Substitutions in a nanobody against a Mucorales LAMTOR5 protein

The target is late endosomal/lysosomal adaptor and MAPK and MTOR activator 5 (LAMTOR5) from Mucorales fungi, and the sequence used may be one domain of it. The site consists of a largely hydrophobic helical surface, an adjacent strand whose backbone is available for hydrogen bonding, and the loop between them. The binder is a 126-residue nanobody, numbered sequentially along its chain and not by an antibody convention. All structures and binding outcomes here are computational estimates, and none has been measured.

Target sequence: METELNTTLDNIAGKDGVKGVLIADTAGLCLGSRGIASPESAPFITSVASASRSLQQEPSETDPTITIDYGNSKVIIRNHTGFALAVYF

Starting nanobody sequence: EVQLVESGGGLVQPGGSLRLSCAASGRSISNYILAWYRQAPGKGRELVAGIDTTGRPYYADSVKGRFTISRDNAKNTLYLQMNSLRPEDTAVYYCAALRLRRDPYNRNVYTTRMYWGQGTLVTVSS

In silico complex, binder last:
Amino acid sequence: METELNTTLDNIAGKDGVKGVLIADTAGLCLGSRGIASPESAPFITSVASASRSLQQEPSETDPTITIDYGNSKVIIRNHTGFALAVYF
Amino acid sequence: EVQLVESGGGLVQPGGSLRLSCAASGRSISNYILAWYRQAPGKGRELVAGIDTTGRPYYADSVKGRFTISRDNAKNTLYLQMNSLRPEDTAVYYCAALRLRRDPYNRNVYTTRMYWGQGTLVTVSS
Repeated sequence: METELNTTLDNIAGKDGVKGVLIADTAGLCLGSRGIASPESAPFITSVASASRSLQQEPSETDPTITIDYGNSKVIIRNHTGFALAVYF
Repeated sequence: EVQLVESGGGLVQPGGSLRLSCAASGRSISNYILAWYRQAPGKGRELVAGIDTTGRPYYADSVKGRFTISRDNAKNTLYLQMNSLRPEDTAVYYCAALRLRRDPYNRNVYTTRMYWGQGTLVTVSS
């Protein structure tokens, strides 16, 4: 289970253009991170992911994805069952 | 477009307290996730505390138990109560806000940008 999480983090962190990755649970706990993603950002990632679920009015099979534009960089957050994945570009 | 103005910074001795305010205008903050960031000289901007639209707060480990974030939607204002201040808390403190917006081209994608205040300086020194 932790080996699968580490493998997923390593695979995502190795993709072109990715500067960091973080996985946060629904309570804001960092389950793992790589690169420039700070574990202390996990509660922020969870808060944004939770906000996107609250705005979802029509149940789609696809969980919402959020793009945060910082100008020179981006963070893409994807909701999953039980956690959120943040990818830093 | 929301506009943010911070106040309450100043010089304080170690162990002291300050209360920062961030007055918002142009938009109601009720649908915004709000946060305080800080930037010390020569360092990047780091998250200090945030508060979601339901009022649930979260904190960086370095400030837990000492800082309290709160929001008053009726006054359109965000606060940061800072207690037990340390020299390492010296920084410019920035108010930040974001609101999720559905992407016009993909209904399951939300986009946002960070809105920032101009900052207020906190110096903790003897």

In the starting design, CDR3 runs alongside the target strand, where binder residues N108, Y110 and T112 pair their backbones with the stretch from T65 to D69. Binder residues I33, L47, Y58, L98 and L100 cover the helical surface, and M114 lies by the end of the strand. Each variant is built on and compared with the reference, the best design up to that point, which is initially the starting design.

Once Y110->L is made in CDR3, the predicted interaction with the target is about the same as in the reference. The tyrosine rests against target L55, P64 and I66. Leucine keeps P64 and I66, trades L55 for S52, and retains the backbone hydrogen bonds to T65 and T67. Elsewhere, binder L98 and L100 gain contact with target V48, and binder R102 bonds to the backbone of target L55. An aromatic ring therefore seems dispensable here, but with no clear gain, Y110 stays.

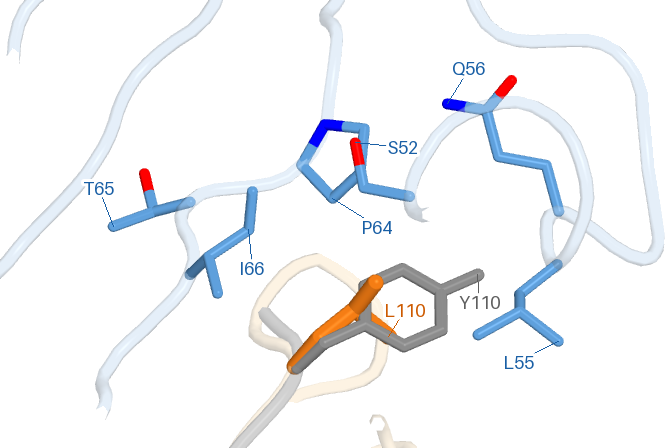
Y110->L is shown with the old side chain in gray, the new one in orange, and target residues S52, L55, Q56, P64, T65 and I66 in blue. Dashes in these pictures mark polar contacts in a single prediction; only those that persist from model to model count as bonds in the text.

Modelled binding moves downward after M114->I, also in CDR3. Methionine lies against target I68 and Y70, whereas the isoleucine variant cannot be placed reliably. A side chain that branches close to the backbone may fit this spot less well than a long, flexible one. M114 is kept.

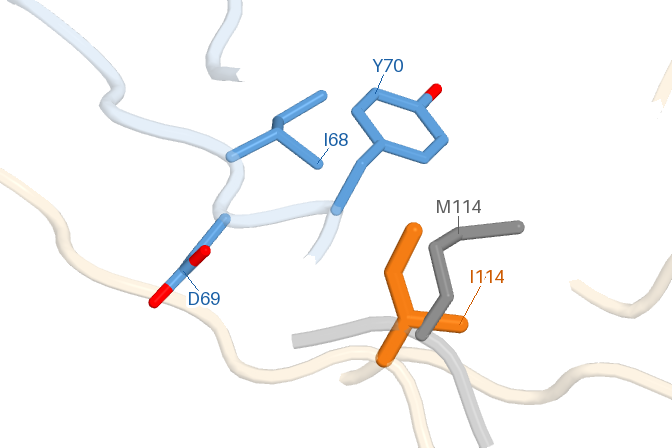
M114->I is shown beside target I68, D69 and Y70.

The L100->N variant is predicted to engage the target far less strongly than the reference does. This CDR3 leucine covers A51, S52 and L55 on the target's helical surface, and the variant yields no dependable structure. Asparagine is similar in size but polar, so the likely cost is the loss of a hydrophobic partner for that patch. The reference is unchanged.

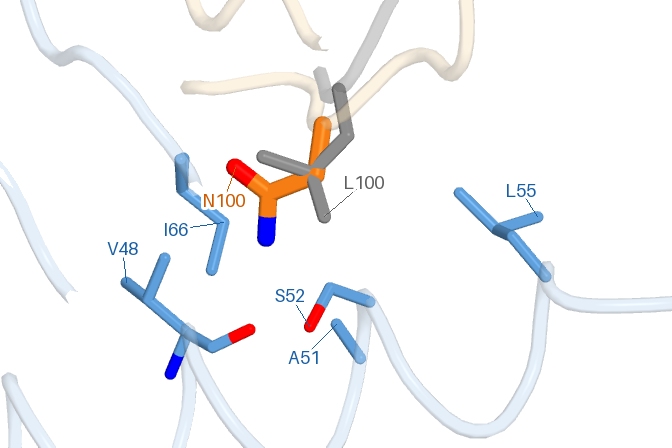
L100->N, laid onto the reference pose, is shown with target V48, A51, S52, L55 and I66.

Following V109->L in CDR3, the nanobody is expected to bind about as tightly as the reference. Valine only grazes target T65, while the longer leucine settles against it, and binder R102 gains a salt bridge with target E61. These added contacts bring no evident benefit, and the substitution is not carried forward.

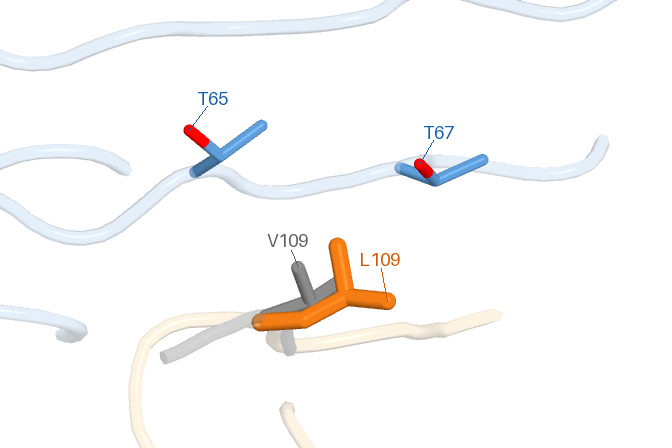
V109->L is shown next to target T65 and T67.

With L100->T, the computed interaction is severely undermined. Leucine's packing against target A51, S52 and L55 gives way to an uncertain arrangement. Threonine is shorter and carries a hydroxyl, so it probably lacks both the reach and the nonpolar surface that this patch calls for. L100 remains.

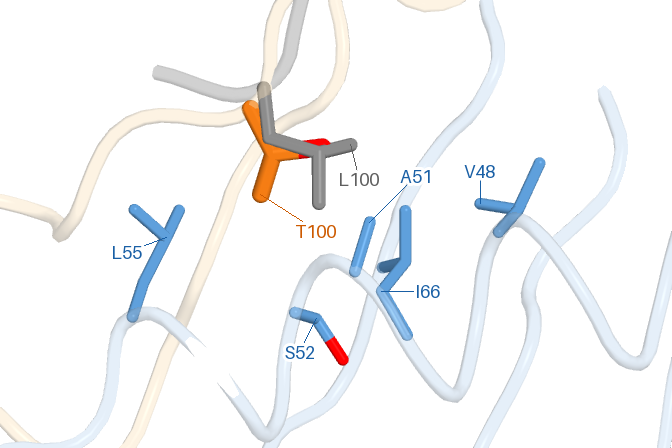
L100->T is shown among target V48, A51, S52, L55 and I66.

Predicted binding falls steeply after T112->F in CDR3. The threonine touches target I68 while its backbone hydrogen-bonds to T67 and D69. No trustworthy geometry emerges for the variant, but a bulky ring plausibly has too little room where the two backbones lie so close. The substitution is dropped.

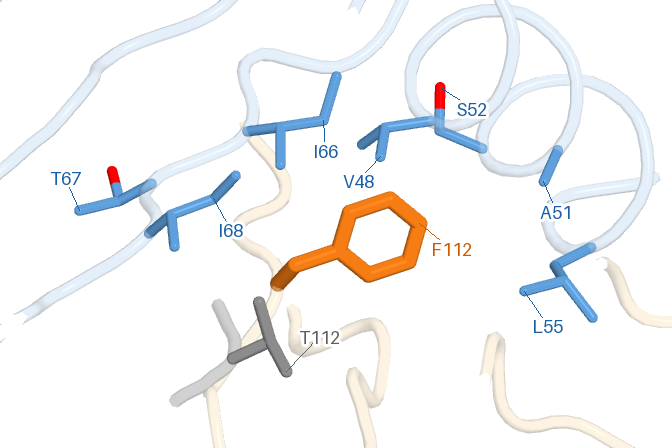
T112->F is shown with target V48, A51, S52, L55, I66, T67 and I68.

The L100->I variant engages the target less strongly than the reference in the prediction, and it is set aside. Whether isoleucine still reaches leucine's partners, target A51, S52 and L55, is unresolved. The loss is smaller than with asparagine or threonine, which suggests that hydrophobic character meets part of the requirement and that leucine's shape also matters.

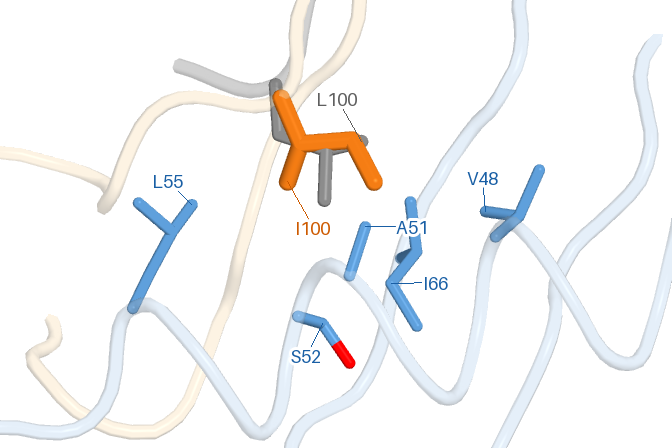
L100->I is shown facing target V48, A51, S52, L55 and I66.

Following T112->P, the nanobody is expected to bind far less tightly. The variant's contacts cannot be assigned with confidence. Proline has no backbone amide hydrogen and restricts the chain's conformation, so it probably disrupts the pairing that threonine makes with target T67 and D69. The starting design remains the reference.

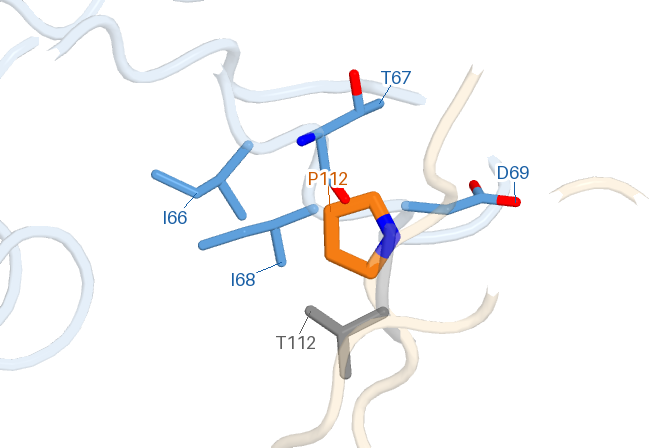
T112->P, laid onto the reference pose, is shown with target I66, T67, I68 and D69.

Once Y58->F is made in CDR2, the predicted interaction is strengthened. Either ring sits against target P43, F44 and S47, so the contacts alone do not explain the gain. One possibility is that the tyrosine hydroxyl is poorly accommodated beside the nonpolar proline and phenylalanine. This variant becomes the reference.

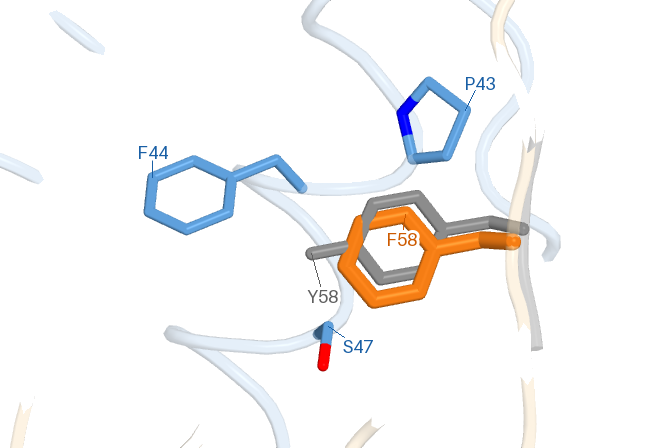
Y58->F is shown against target P43, F44 and S47.

Relative to the new reference, modelled binding declines after D52->H in CDR2. The aspartate makes only glancing contact with target S47. Histidine reaches target A51, and binder L98 gains contact with target I68. The extra packing does not account for the decline, which may reflect the larger ring or the lost negative charge. D52 is retained.

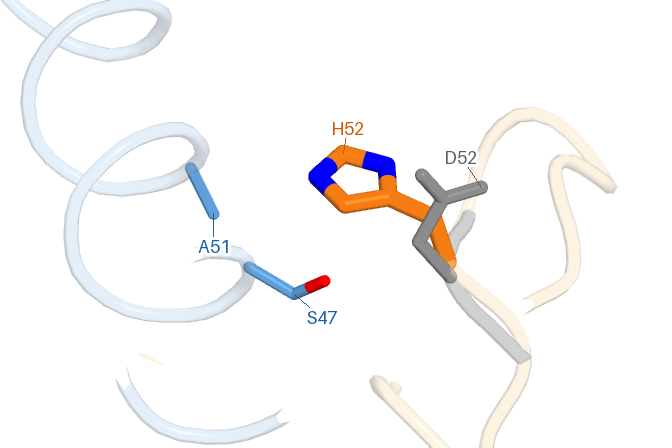
D52->H is shown near target S47 and A51.

The M114->R variant is predicted to engage the target much more weakly than the reference. In the current reference, methionine lies against target F44 and Y70 and forms a backbone hydrogen bond with D69. The arginine variant has no reliable placement, and its charged group is probably costly to bury where a nonpolar side chain sat. Methionine again stays.

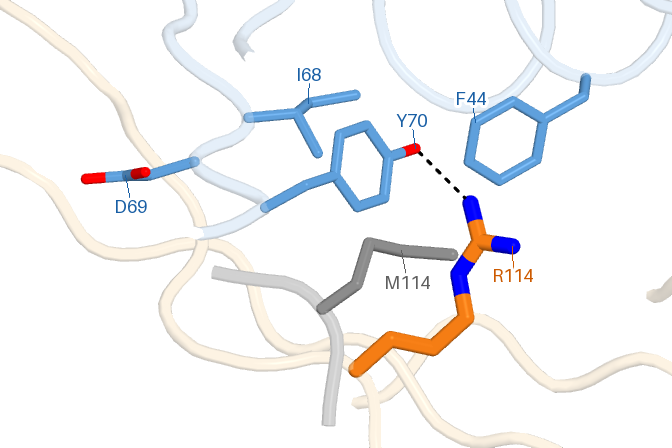
M114->R is shown with target F44, I68, D69 and Y70.

Following N108->H in CDR3, expected binding is about as tight as in the reference. Histidine, like asparagine, leans on T62 in the target loop and makes a backbone hydrogen bond with T65. The ring appears to offer nothing beyond what the amide provides, and N108 is kept.

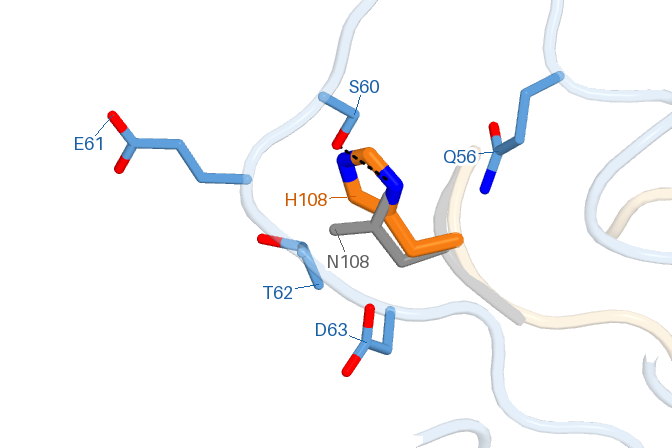
N108->H is shown beside target Q56, S60, E61, T62 and D63.

With T112->S, the computed interaction grows stronger. Serine preserves the backbone hydrogen bonds to target T67 and D69 but, lacking threonine's methyl group, gives up the contact with I68. Meanwhile, L47 in the binder framework gains contact with target E40, S41 and P43. The smaller side chain may let the nanobody seat itself more closely on the helical surface. The reference now carries Y58->F/T112->S.

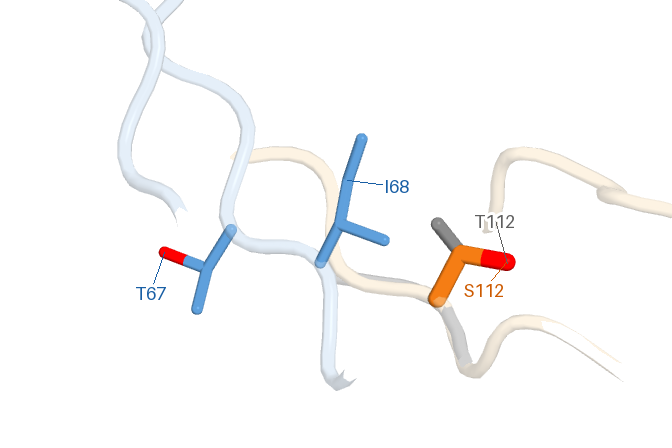
T112->S is shown next to target T67 and I68.

Predicted binding moves upward after Y110->F. In this background, tyrosine and phenylalanine alike nestle among target S52, L55, P64 and I66, with the same backbone bonds to T65 and T67. The contacts thus leave the gain unexplained, although this mostly nonpolar pocket may prefer a ring without a hydroxyl. The reference becomes Y58->F/Y110->F/T112->S.

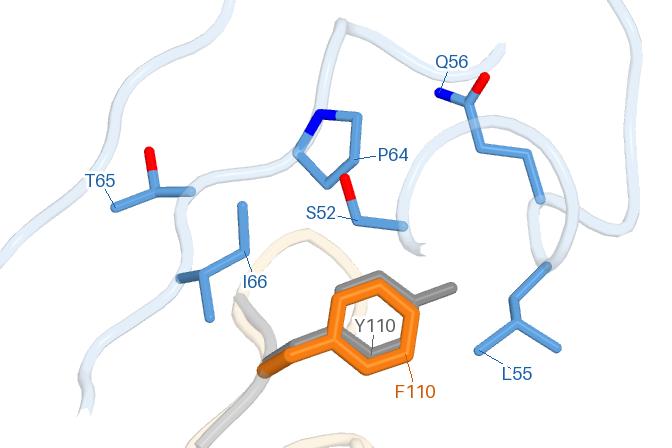
Y110->F is shown among target S52, L55, Q56, P64, T65 and I66.

The N108->Y variant is modelled as engaging the target about as strongly as the reference. Asparagine here hydrogen-bonds to target T62, whereas tyrosine bonds to and rests against E61. The backbone bond to target T65 persists. Exchanging one loop partner for another appears to be an even trade, and the substitution is not adopted.

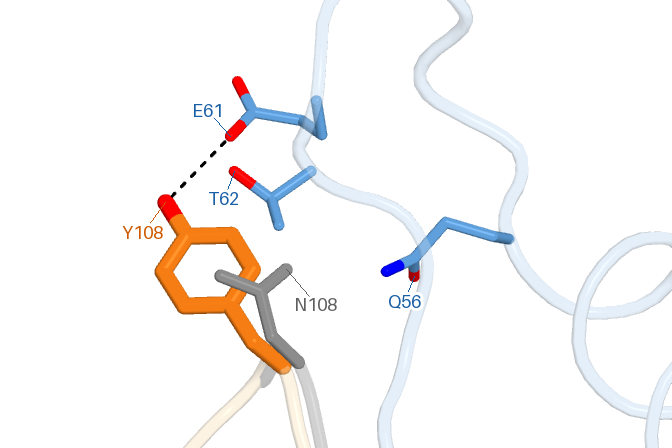
N108->Y is shown with target Q56, E61 and T62.

Following S112->R, the nanobody is expected to bind far less tightly. The backbone hydrogen bonds to target T67 and D69 survive, and binder L100 even gains contact with target V48, so the contacts do not reveal the cause. Taken with the phenylalanine result, the loss suggests that this position tolerates bulk poorly, and the charge may add to the cost. S112 stays.

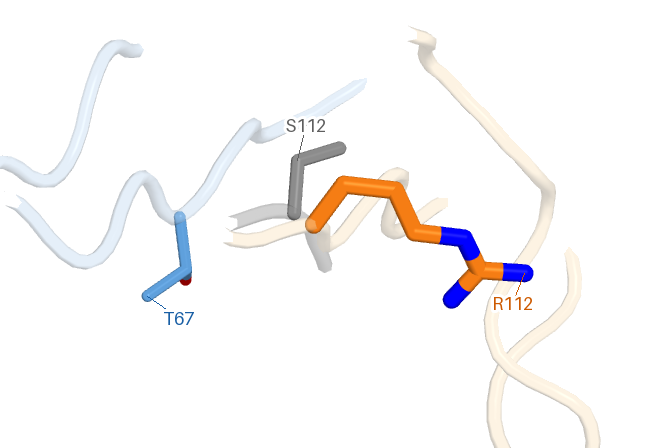
S112->R is shown beside target T67.

Once N108->S is made, the predicted interaction remains about level with the reference, which is retained. Serine loses the hydrogen bond to target T62 but keeps the backbone bond to T65. Because asparagine, histidine, tyrosine and serine all fare similarly, this position probably contributes mainly through its backbone.

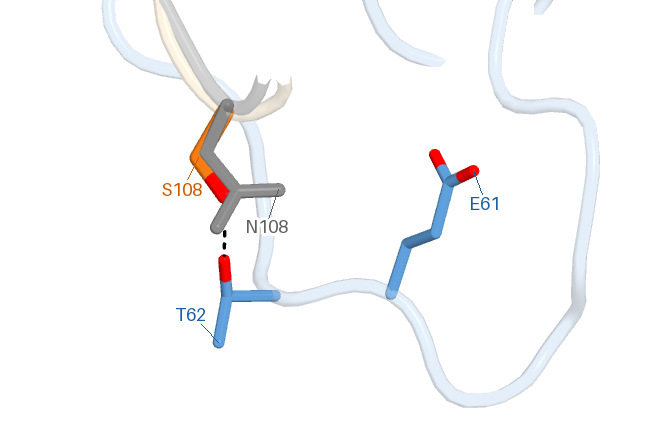
N108->S is shown near target E61 and T62.

Modelled binding drops sharply after F110->G. Glycine maintains the backbone bonds to target T65 and T67, but the ring's packing against S52, L55, P64 and I66 disappears. Binder S62 also loses its hydrogen bond to target E40, and new contacts from binder L98 to target F44 and from binder L100 to target V48 do not compensate. Backbone pairing seems insufficient without a side chain to fill the pocket, and glycine may also loosen CDR3. F110 is kept.

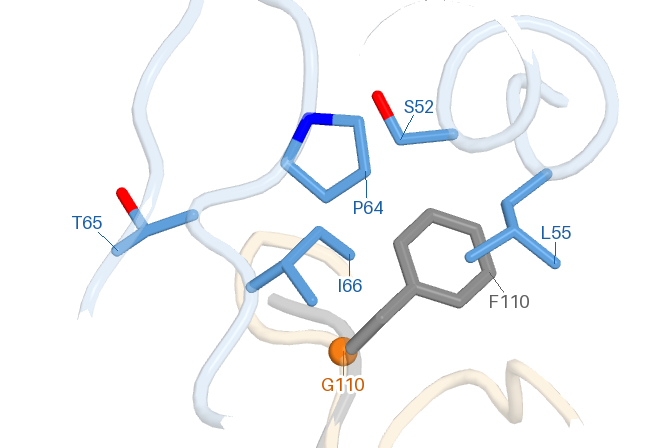
F110->G is shown with target S52, L55, P64, T65 and I66.

The best design in the series is Y58->F/Y110->F/T112->S. Its predicted binding is far better than that of the starting design, and its interface is modelled with confidence.

Final nanobody sequence: EVQLVESGGGLVQPGGSLRLSCAASGRSISNYILAWYRQAPGKGRELVAGIDTTGRPFYADSVKGRFTISRDNAKNTLYLQMNSLRPEDTAVYYCAALRLRRDPYNRNVFTSRMYWGQGTLVTVSS

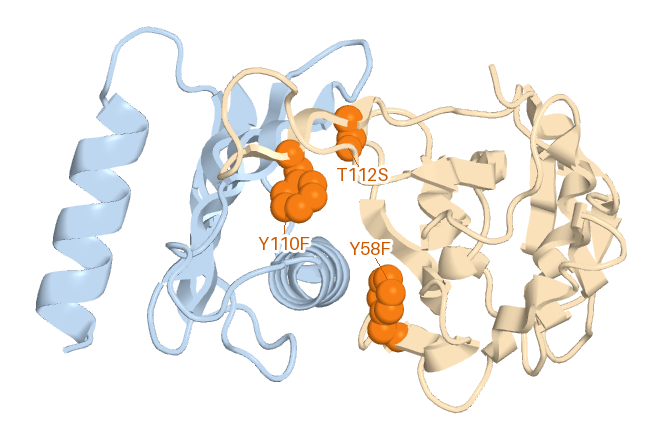
The whole final complex is shown with the target in pale blue, the binder in pale orange, and the side chains that differ from the start as orange spheres.

Against this target, the predictions favor a binder that pairs its CDR3 backbone with the strand and covers the neighboring surface with well-fitted nonpolar side chains. Binder positions 108, 110, 112 and 114 supply the backbone bonds to target T65, T67 and D69. Position 110 needs a substantial hydrophobic side chain for the pocket around target L55, P64 and I66: phenylalanine improves on tyrosine, and leucine roughly matches tyrosine. Position 112 does best with the small serine. Leucine is preferred at 100 against target A51, S52 and L55, methionine at 114 against target F44 and Y70, and phenylalanine at 58 against target P43, F44 and S47. In the final model, binder I33, L47, L98 and W116 extend the packing and R107 forms a salt bridge with target E61, although no variant tests these positions.

The predictions disfavor polar residues or isoleucine at binder position 100, isoleucine or arginine at 114, bulky residues or proline at 112, glycine at 110 and histidine at 52. Positions 108 and 109 accept the substitutions tried without benefit. Added contacts are by themselves a poor guide at this site, since each predicted gain comes from trimming a hydroxyl or methyl group while the main hydrophobic packing and the backbone pairing stay in place.